# Changing a minibinder against a Bacillota GAF domain-containing protein

The target is a GAF domain-containing protein from Bacillota.

Target sequence: MNTLIYKQCKSLIDLEIPSISSISNLIALVYHELPHLNWVGLYLVQQDKATCTLGPFQGKVACTTIPVGKGVVGTCAQQQKMIVVDDVHSFAGHIACDSTSQSEIVVPIYNGNTLFAILDVDSDIKNRFRIEEISFFQFFADQISSLVSKENQSIYLKTEVVNP

Starting minibinder: MEKREFTEEEREEIRKYLEEALKDYGFLDLKNAGTNFMNFIDEVDAYYKKKIKELGIDPEIGLKALQDYEDALLEVFIEMLEEAQ

Predicted complex (target, then binder):
């Protein structure tokens, strides 16, 4: 990994446009520039604090809903700590949305003190996420946090259907 | 242009510089490491880009050398971070 990817991430931060646009570009950048990633995306923590729903991503079709406490993403949401999984087949309760995934990193993303989302990154090789990737993906999560802290979150949350 | 290789002596000088920078940026805590290190890199980048312009160095040559230096800073930073765990 080099300083270019860090600088490219910073250059995509634009507080003058909706955060969904910058987040979408950040995810696409990382998915295409880092080797051996088969999925990069967000799971959005809903207001009930029991459900994470699929947000912006790159990769194959994925699970649309993950319960808090289930799988790697749901465990991250419950514990509110980064989890690095060197081999997904050894993680108890792993939810296999894509059978080609071998390793995974998940990082909680905050809007102030509120858990906003879980960054989820999958690799098709084992042991993909070392100290260099841990440092980078924490930085990446922090960039997303900076975008969403300036903004109304309604586009990321389930909306009640109301009669006109 | 080919990536510059840094000698072991040059890498040790980089390490000493990063140890001094740690006092201001505190970037060996894994939770804040990447963000605080990139804040430090932003200052290095701004300082040397200003120097390249002031000294009339060819931007193509000067910016390439700066990028190679910043990548060496990152390499040594990751080594220091690994050692701190």
């Amino acid at each position: 990994m080099n300083t270019l990817i860090y600088k490219q991430c910073k250059s995509l931060i634009d507080l003058e446009i909706p955060s969904i646009s910058s987040i979408s570009n950040l995810i696409a950048l990382v998915y295409h520039e880092l080797p051996h990633l088969n999925w990069v995306g967000l799971y959005l923590v809903q207001q009930d604090k029991a459900t994470c729903t699929l947000g912006p991503f790159q990769g194959k079709v994925a699970c649309t809903t993950i319960p808090v406490g289930k799988g790697v993403v749901g465990t991250c949401a419950q514990q509110q700590k980064m989890i690095v999984v060197d081999d997904v087949h050894s993680f108890a309760g792993h939810i296999a949305c894509d059978s080609t995934s071998q390793s995974e990193i998940v990082v909680p993303i905050y809007n102030g003190n509120t858990l906003f989302a879980i960054l989820d990154v999958d690799s098709d090789i084992k042991n993909r996420f070392r100290i260099e990737e841990i440092s980078f993906f924490q930085f990446f999560a922090d960039q997303i946090s900076s975008l969403v802290s300036k903004e109304n979150q309604s586009i990321y949350l389930k909306t009640e259907v109301v009669n006109p | 242009m080919e990536k510059r290789e840094f000698t072991e002596e040059e890498r040790e000088e980089i390490r000493k510089y990063l140890e001094e920078a740690l006092k201001d940026y505190g970037f060996l805590d894994l939770k804040n490491a990447g963000t605080n290190f990139m804040n430090f890199i932003d200052e290095v980048d701004a300082y040397y880009k200003k120097k390249i312009k002031e000294l009339g160095i060819d931007p193509e040559i000067g910016l390439k050398a700066l990028q190679d230096y910043e990548d060496a800073l990152l390499e040594v930073f990751i080594e220091m971070l690994e050692e701190a765990q």

All structures and outcomes here come from computation, and none has been measured in an experiment.

## F77->L and A84->N

With F77->L and A84->N, the binder is predicted to be far looser than the starting design. Both sit in its third helix. F77 only grazes the target's S135, and neither new side chain keeps a contact. Elsewhere, binder F37 and L74 gain contacts with target T3 and M1, but hydrogen bonds disappear from binder G34 to target S135 and from binder Q67 to target T3 and K7. Those losses may explain the drop, though neither change can be singled out.

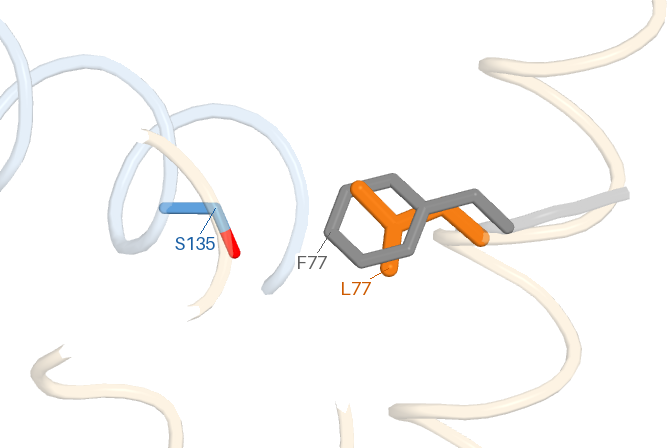
F77->L beside target S135, with the old side chain in gray, the new one in orange and the target in blue. Throughout, dashed lines are the polar contacts of just the one model drawn; the text follows the consensus of the predictions, so the two can differ.

## A33->G and V44->L

Together, A33->G and V44->L in the second helix sharply reduce predicted affinity. Position 33 brushes target S135 before and after, while 44 makes no lasting contact. The binder shifts, gaining a salt bridge from its D71 to target K7 but losing the one from its D45, along with other contacts. Glycine tends to loosen helices, which could contribute. The starting design stays.

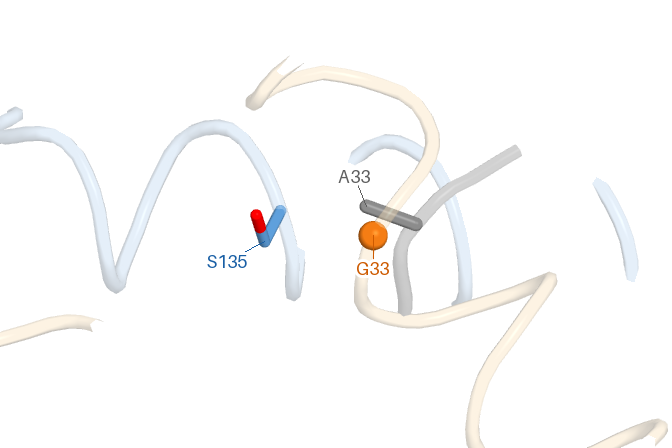
A33->G beside target S135.

## N39->D

The N39->D design is expected to bind more loosely. A negative charge near the target's K10 might seem attractive, but this second-helix position only skims the lysine as either residue. No salt bridge forms, and the contacts don't explain the loss.

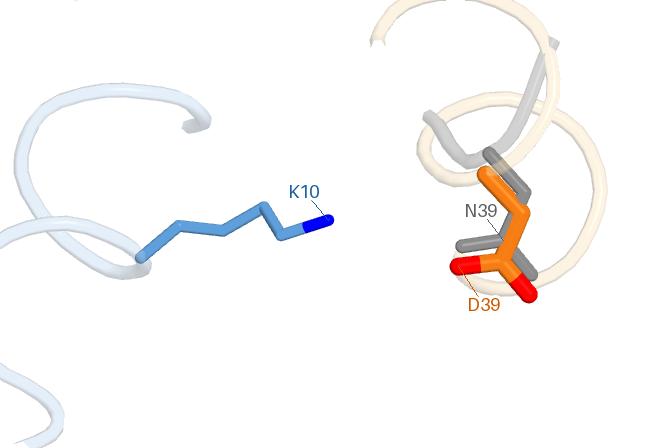
N39->D beside target K10.

## E70->V

E70->V likely loosens binding, according to the model. From the third helix, the binder's E70 rests against target T3 and forms a salt bridge with K7. Valine does neither, probably because it is too short to reach. The binder also moves, and its D45 loses its own salt bridge to target K7. The change is dropped.

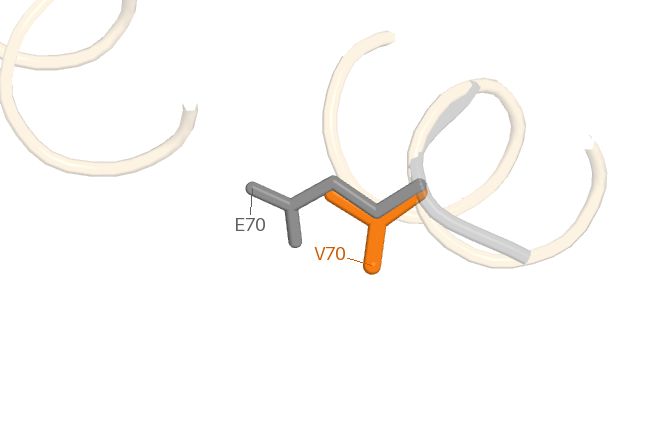
E70->V, with the old binder laid onto the new pose.

## T35->L and M38->S

The second-helix pair T35->L and M38->S brings a large drop in computed affinity. The binder's T35 hydrogen bonds to target D142, while leucine, with no hydroxyl to offer, leans on target F139 instead. The binder's long M38 lies against two aromatic target residues, Y6 and F139, but serine keeps only F139. Binder L30 also loses target I131 and I134. Either change could be responsible, and neither is kept.

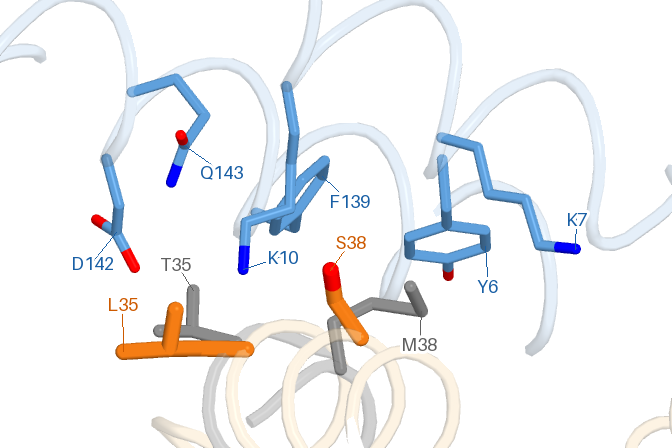
T35->L and M38->S among target Y6, K7, K10, F139, D142 and Q143.

## K16->E

With K16->E, the binder is predicted to hold the target more tightly, and this becomes the best design so far. Position 16, in the first helix, has no sustained contact with the target as either residue. The charge reversal might help the binder's own fold or its longer-range electrostatics, but the contacts offer no explanation.

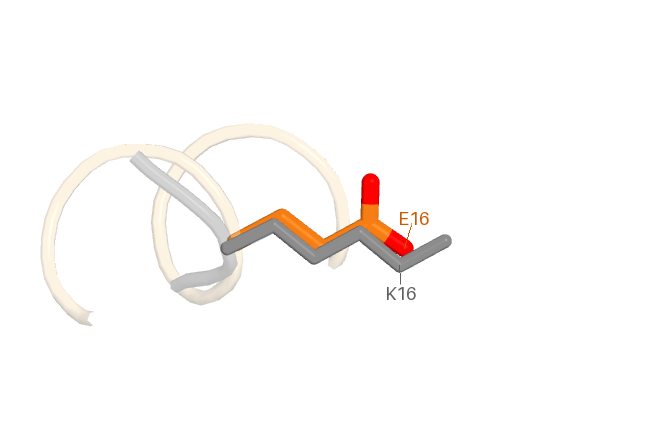
K16->E, with no target residue close enough to draw.

## A33->R and E82->I

A33->R with E82->I is modelled as far looser than the best design so far. Beforehand, the binder's A33 sits at the edge of target S135, and its E82, in the third helix, lies against target I131. Afterward, the model cannot place the binder reliably, so the new contacts are unknown. Isoleucine looks like a natural partner for I131, but any benefit could be hidden by the bulky arginine at 33.

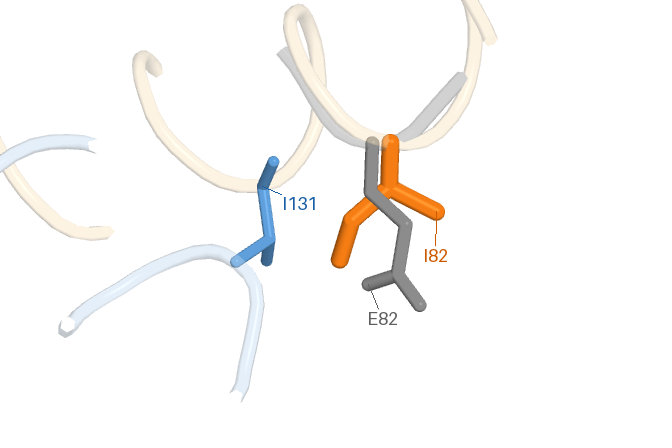
E82->I beside target I131.

## I41->T and E70->A

Combining I41->T and E70->A greatly lowers predicted affinity. The binder's I41, in the second helix, lightly touches target K7, and its E70 forms a salt bridge with the same lysine. No trustworthy pose emerges with the smaller residues. Alanine may fall short of the target as valine does, though threonine could also weaken the binder's hydrophobic packing.

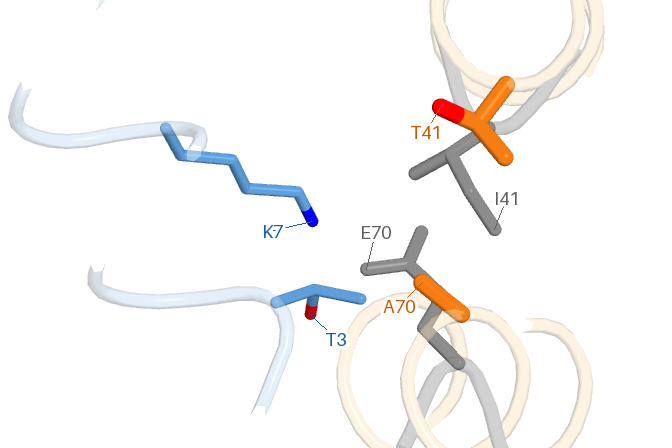
I41->T and E70->A beside target T3 and K7.

## D24->T and E70->M

The design with D24->T and E70->M is expected to bind about as well as the best design so far, which stays in place. Position 24, in the first helix, remains out of contact. Methionine at 70 gives up the salt bridge but lies against target T3 and K7. Set beside valine and alanine, this suggests that reach matters more here than charge, although D24->T could be masking a cost.

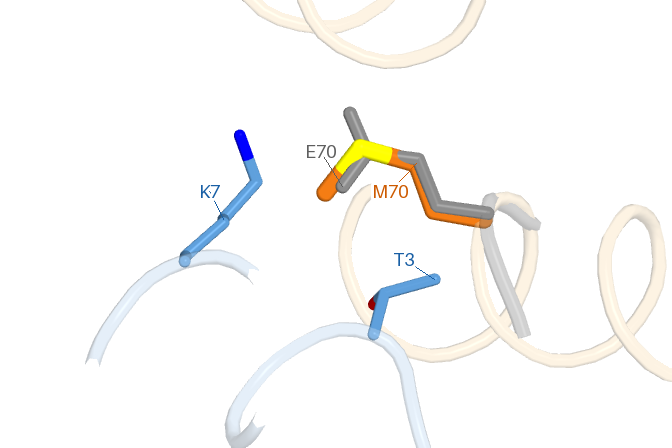
E70->M beside target T3 and K7.

## L22->N and V44->L

L22->N plus V44->L likely gives a tighter binder in the model, and both are carried forward. Neither position, in the first and second helices respectively, holds a contact with the target. However, the binder's D42 now nestles against target K10, so the effect may be indirect. V44->L also appears in the much weaker design with A33->G, so it is evidently tolerable in at least some settings.

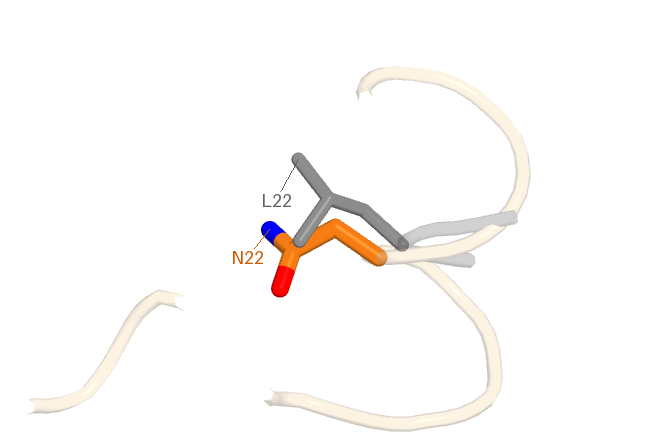
L22->N, with no target residue close enough to draw.

## T35->V and I78->L

T35->V and I78->L together cut computed affinity sharply. Valine is nearly the shape of threonine and touches target F139 and D142, but it cannot hydrogen bond to D142. In the third helix, leucine at 78 keeps isoleucine's contact with target E132. Both designs that remove the hydroxyl at 35 fare badly, which points to that hydrogen bond, although neither tests it alone.

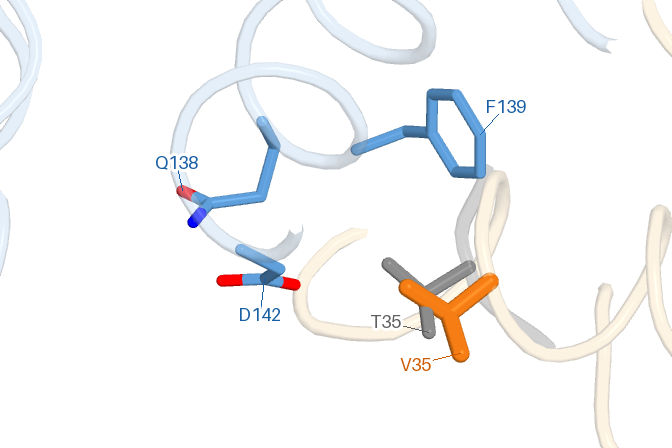
T35->V beside target Q138, F139 and D142.

## I14->M and P59->E

With I14->M and P59->E, predicted binding is essentially unchanged. These positions, in the binder's first and third helices, have no regular contact with the target before or after. Neither change is kept.

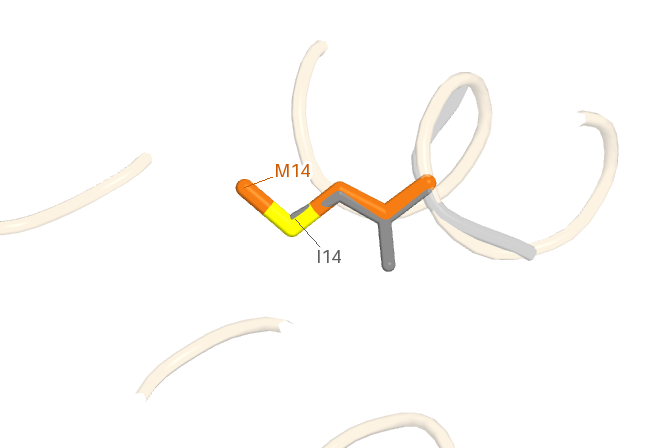
I14->M, with no target residue close enough to draw.

## T7->N and A46->D

The binder with T7->N and A46->D is likely on par with the best design so far, as modelled. Its residue 7 lies in a loop and 46 in the second helix. Neither engages the target, so the added negative charge finds no partner there. This design is set aside.

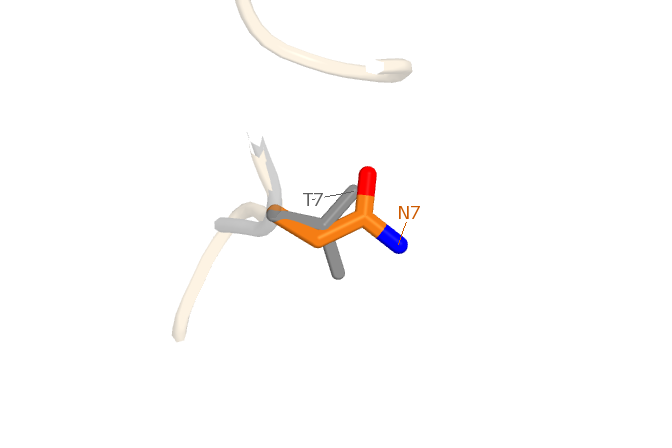
T7->N, with no target residue close enough to draw.

## T7->N and F77->L

Pairing T7->N with F77->L raises predicted affinity, making this the best design so far. The contacts don't show why. Binder residue 7 stays clear of the target, and leucine at 77 gives up a faint touch on target S135. Binder G34 even loses its backbone hydrogen bond to that serine, and binder D42 its snug fit against target K10.

Both changes have appeared before, T7->N in a neutral design and F77->L in a much weaker one. Their effects may depend on the surrounding sequence, or their earlier partners may have held them back.

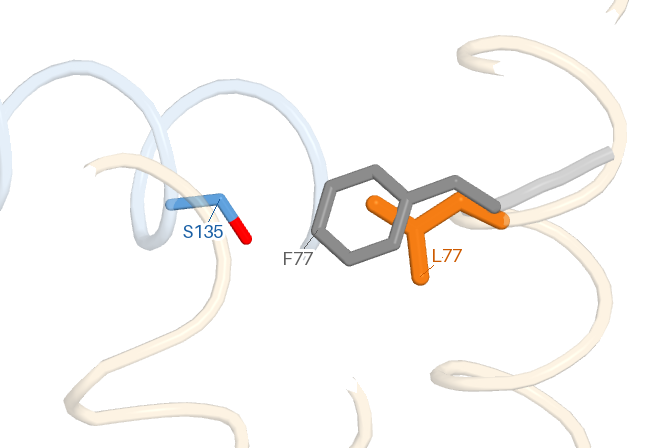
F77->L beside target S135.

## F37->W and D45->H

The design with F37->W and D45->H, both in the second helix, is expected to bind far more loosely. Tryptophan, like phenylalanine, only grazes target T3. Histidine, usually uncharged, replaces the salt bridge to target K7 with a hydrogen bond. Binder Q67 also loses its hydrogen bonds to target T3 and K7, and binder D71 its contact with target N2. Lost charge, added bulk or both may be unsettling this polar patch.

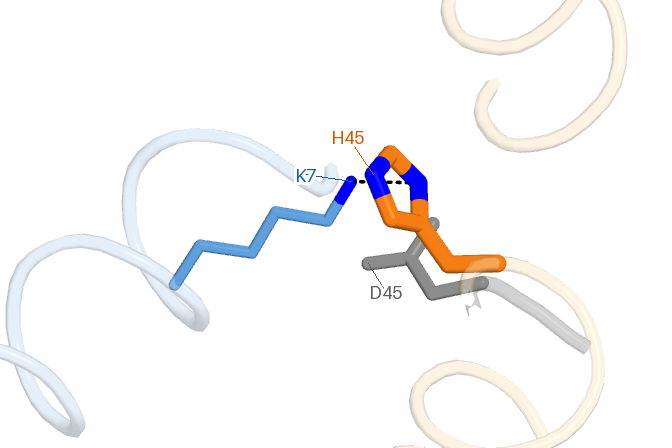
D45->H beside target K7.

## I41->M and L81->V

I41->M with L81->V is predicted to be much looser than the best design so far. Position 41 merely trades a light touch on target K7 for one on T3. In the third helix, the binder's L81 sits firmly against target I131, which the shorter valine hardly reaches, and the binder's terminal Q85 loses I131 too. Poorer cover of this hydrophobic residue is a plausible cause, though I41->M may share the blame.

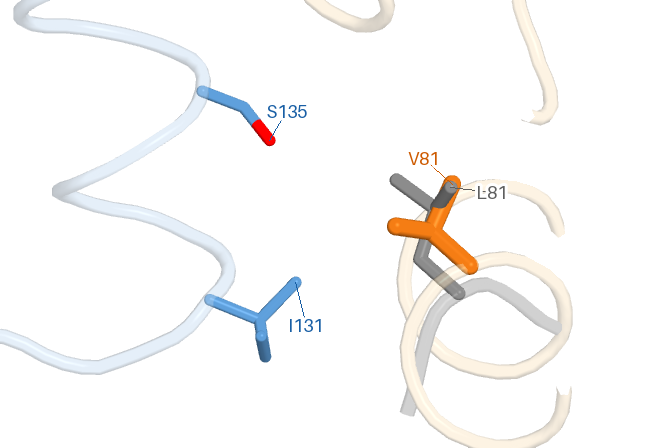
L81->V beside target I131 and S135.

## D45->E and L74->Q

D45->E and L74->Q together strongly reduce modelled affinity. Glutamate at 45 keeps the salt bridge to target K7. Glutamine at 74, in the third helix, keeps leucine's contacts with target N2 and T3 and adds a hydrogen bond to the T3 backbone. But binder D71 loses its own bond to that backbone, so glutamine may simply displace a neighbor while making the site less hydrophobic. Binder G34 regains its bond to target S135, yet that does not rescue the pair, and both changes are dropped.

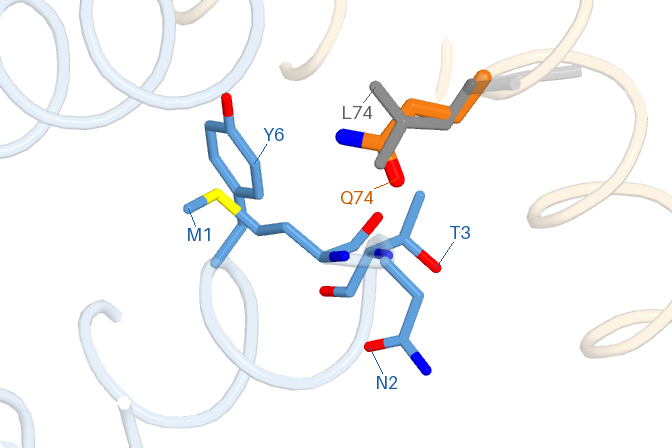
L74->Q beside target M1, N2, T3 and Y6.

## The overall best design

The best design carries T7->N, K16->E, L22->N, V44->L and F77->L. It is predicted to bind far better than the start, with a confidently modelled interface.

Final sequence: MEKREFNEEEREEIREYLEEANKDYGFLDLKNAGTNFMNFIDELDAYYKKKIKELGIDPEIGLKALQDYEDALLEVLIEMLEEAQ

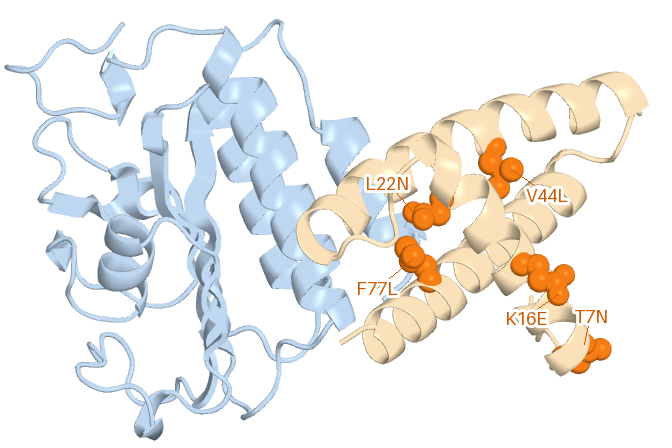
The final complex, with the target in pale blue, the binder in pale orange and the changed side chains as orange spheres.

## What this target wants from a binder

The predictions favor an interface carried by the binder's second and third helices, with acids facing the target's lysines. Binder D42 pairs with target K10, and binder D45 and E70 with target K7. Position 70 appears to need length above all, since methionine is tolerated in the one design that tries it. Binder Q67 hydrogen bonds to target T3 and K7, binder D71 to target T3, and the hydroxyl of binder T35 to target D142.

They also favor sizable hydrophobic side chains: binder M38 against target Y6 and F139, and binder L74 against target N2 and T3. Binder L30, I78 and L81 surround target I131, joined by binder E82 and Q85.

The predictions disfavor short side chains at 70 and aspartate at 39. With less certainty, because the changes come in pairs, they argue against losing the hydroxyl at 35 or the charge at 45, shrinking 38 or 81, making 74 polar, and replacing A33 or I41. None of the retained changes holds a contact with the target, so the predictions favor preserving the contact residues and varying the positions behind and around them.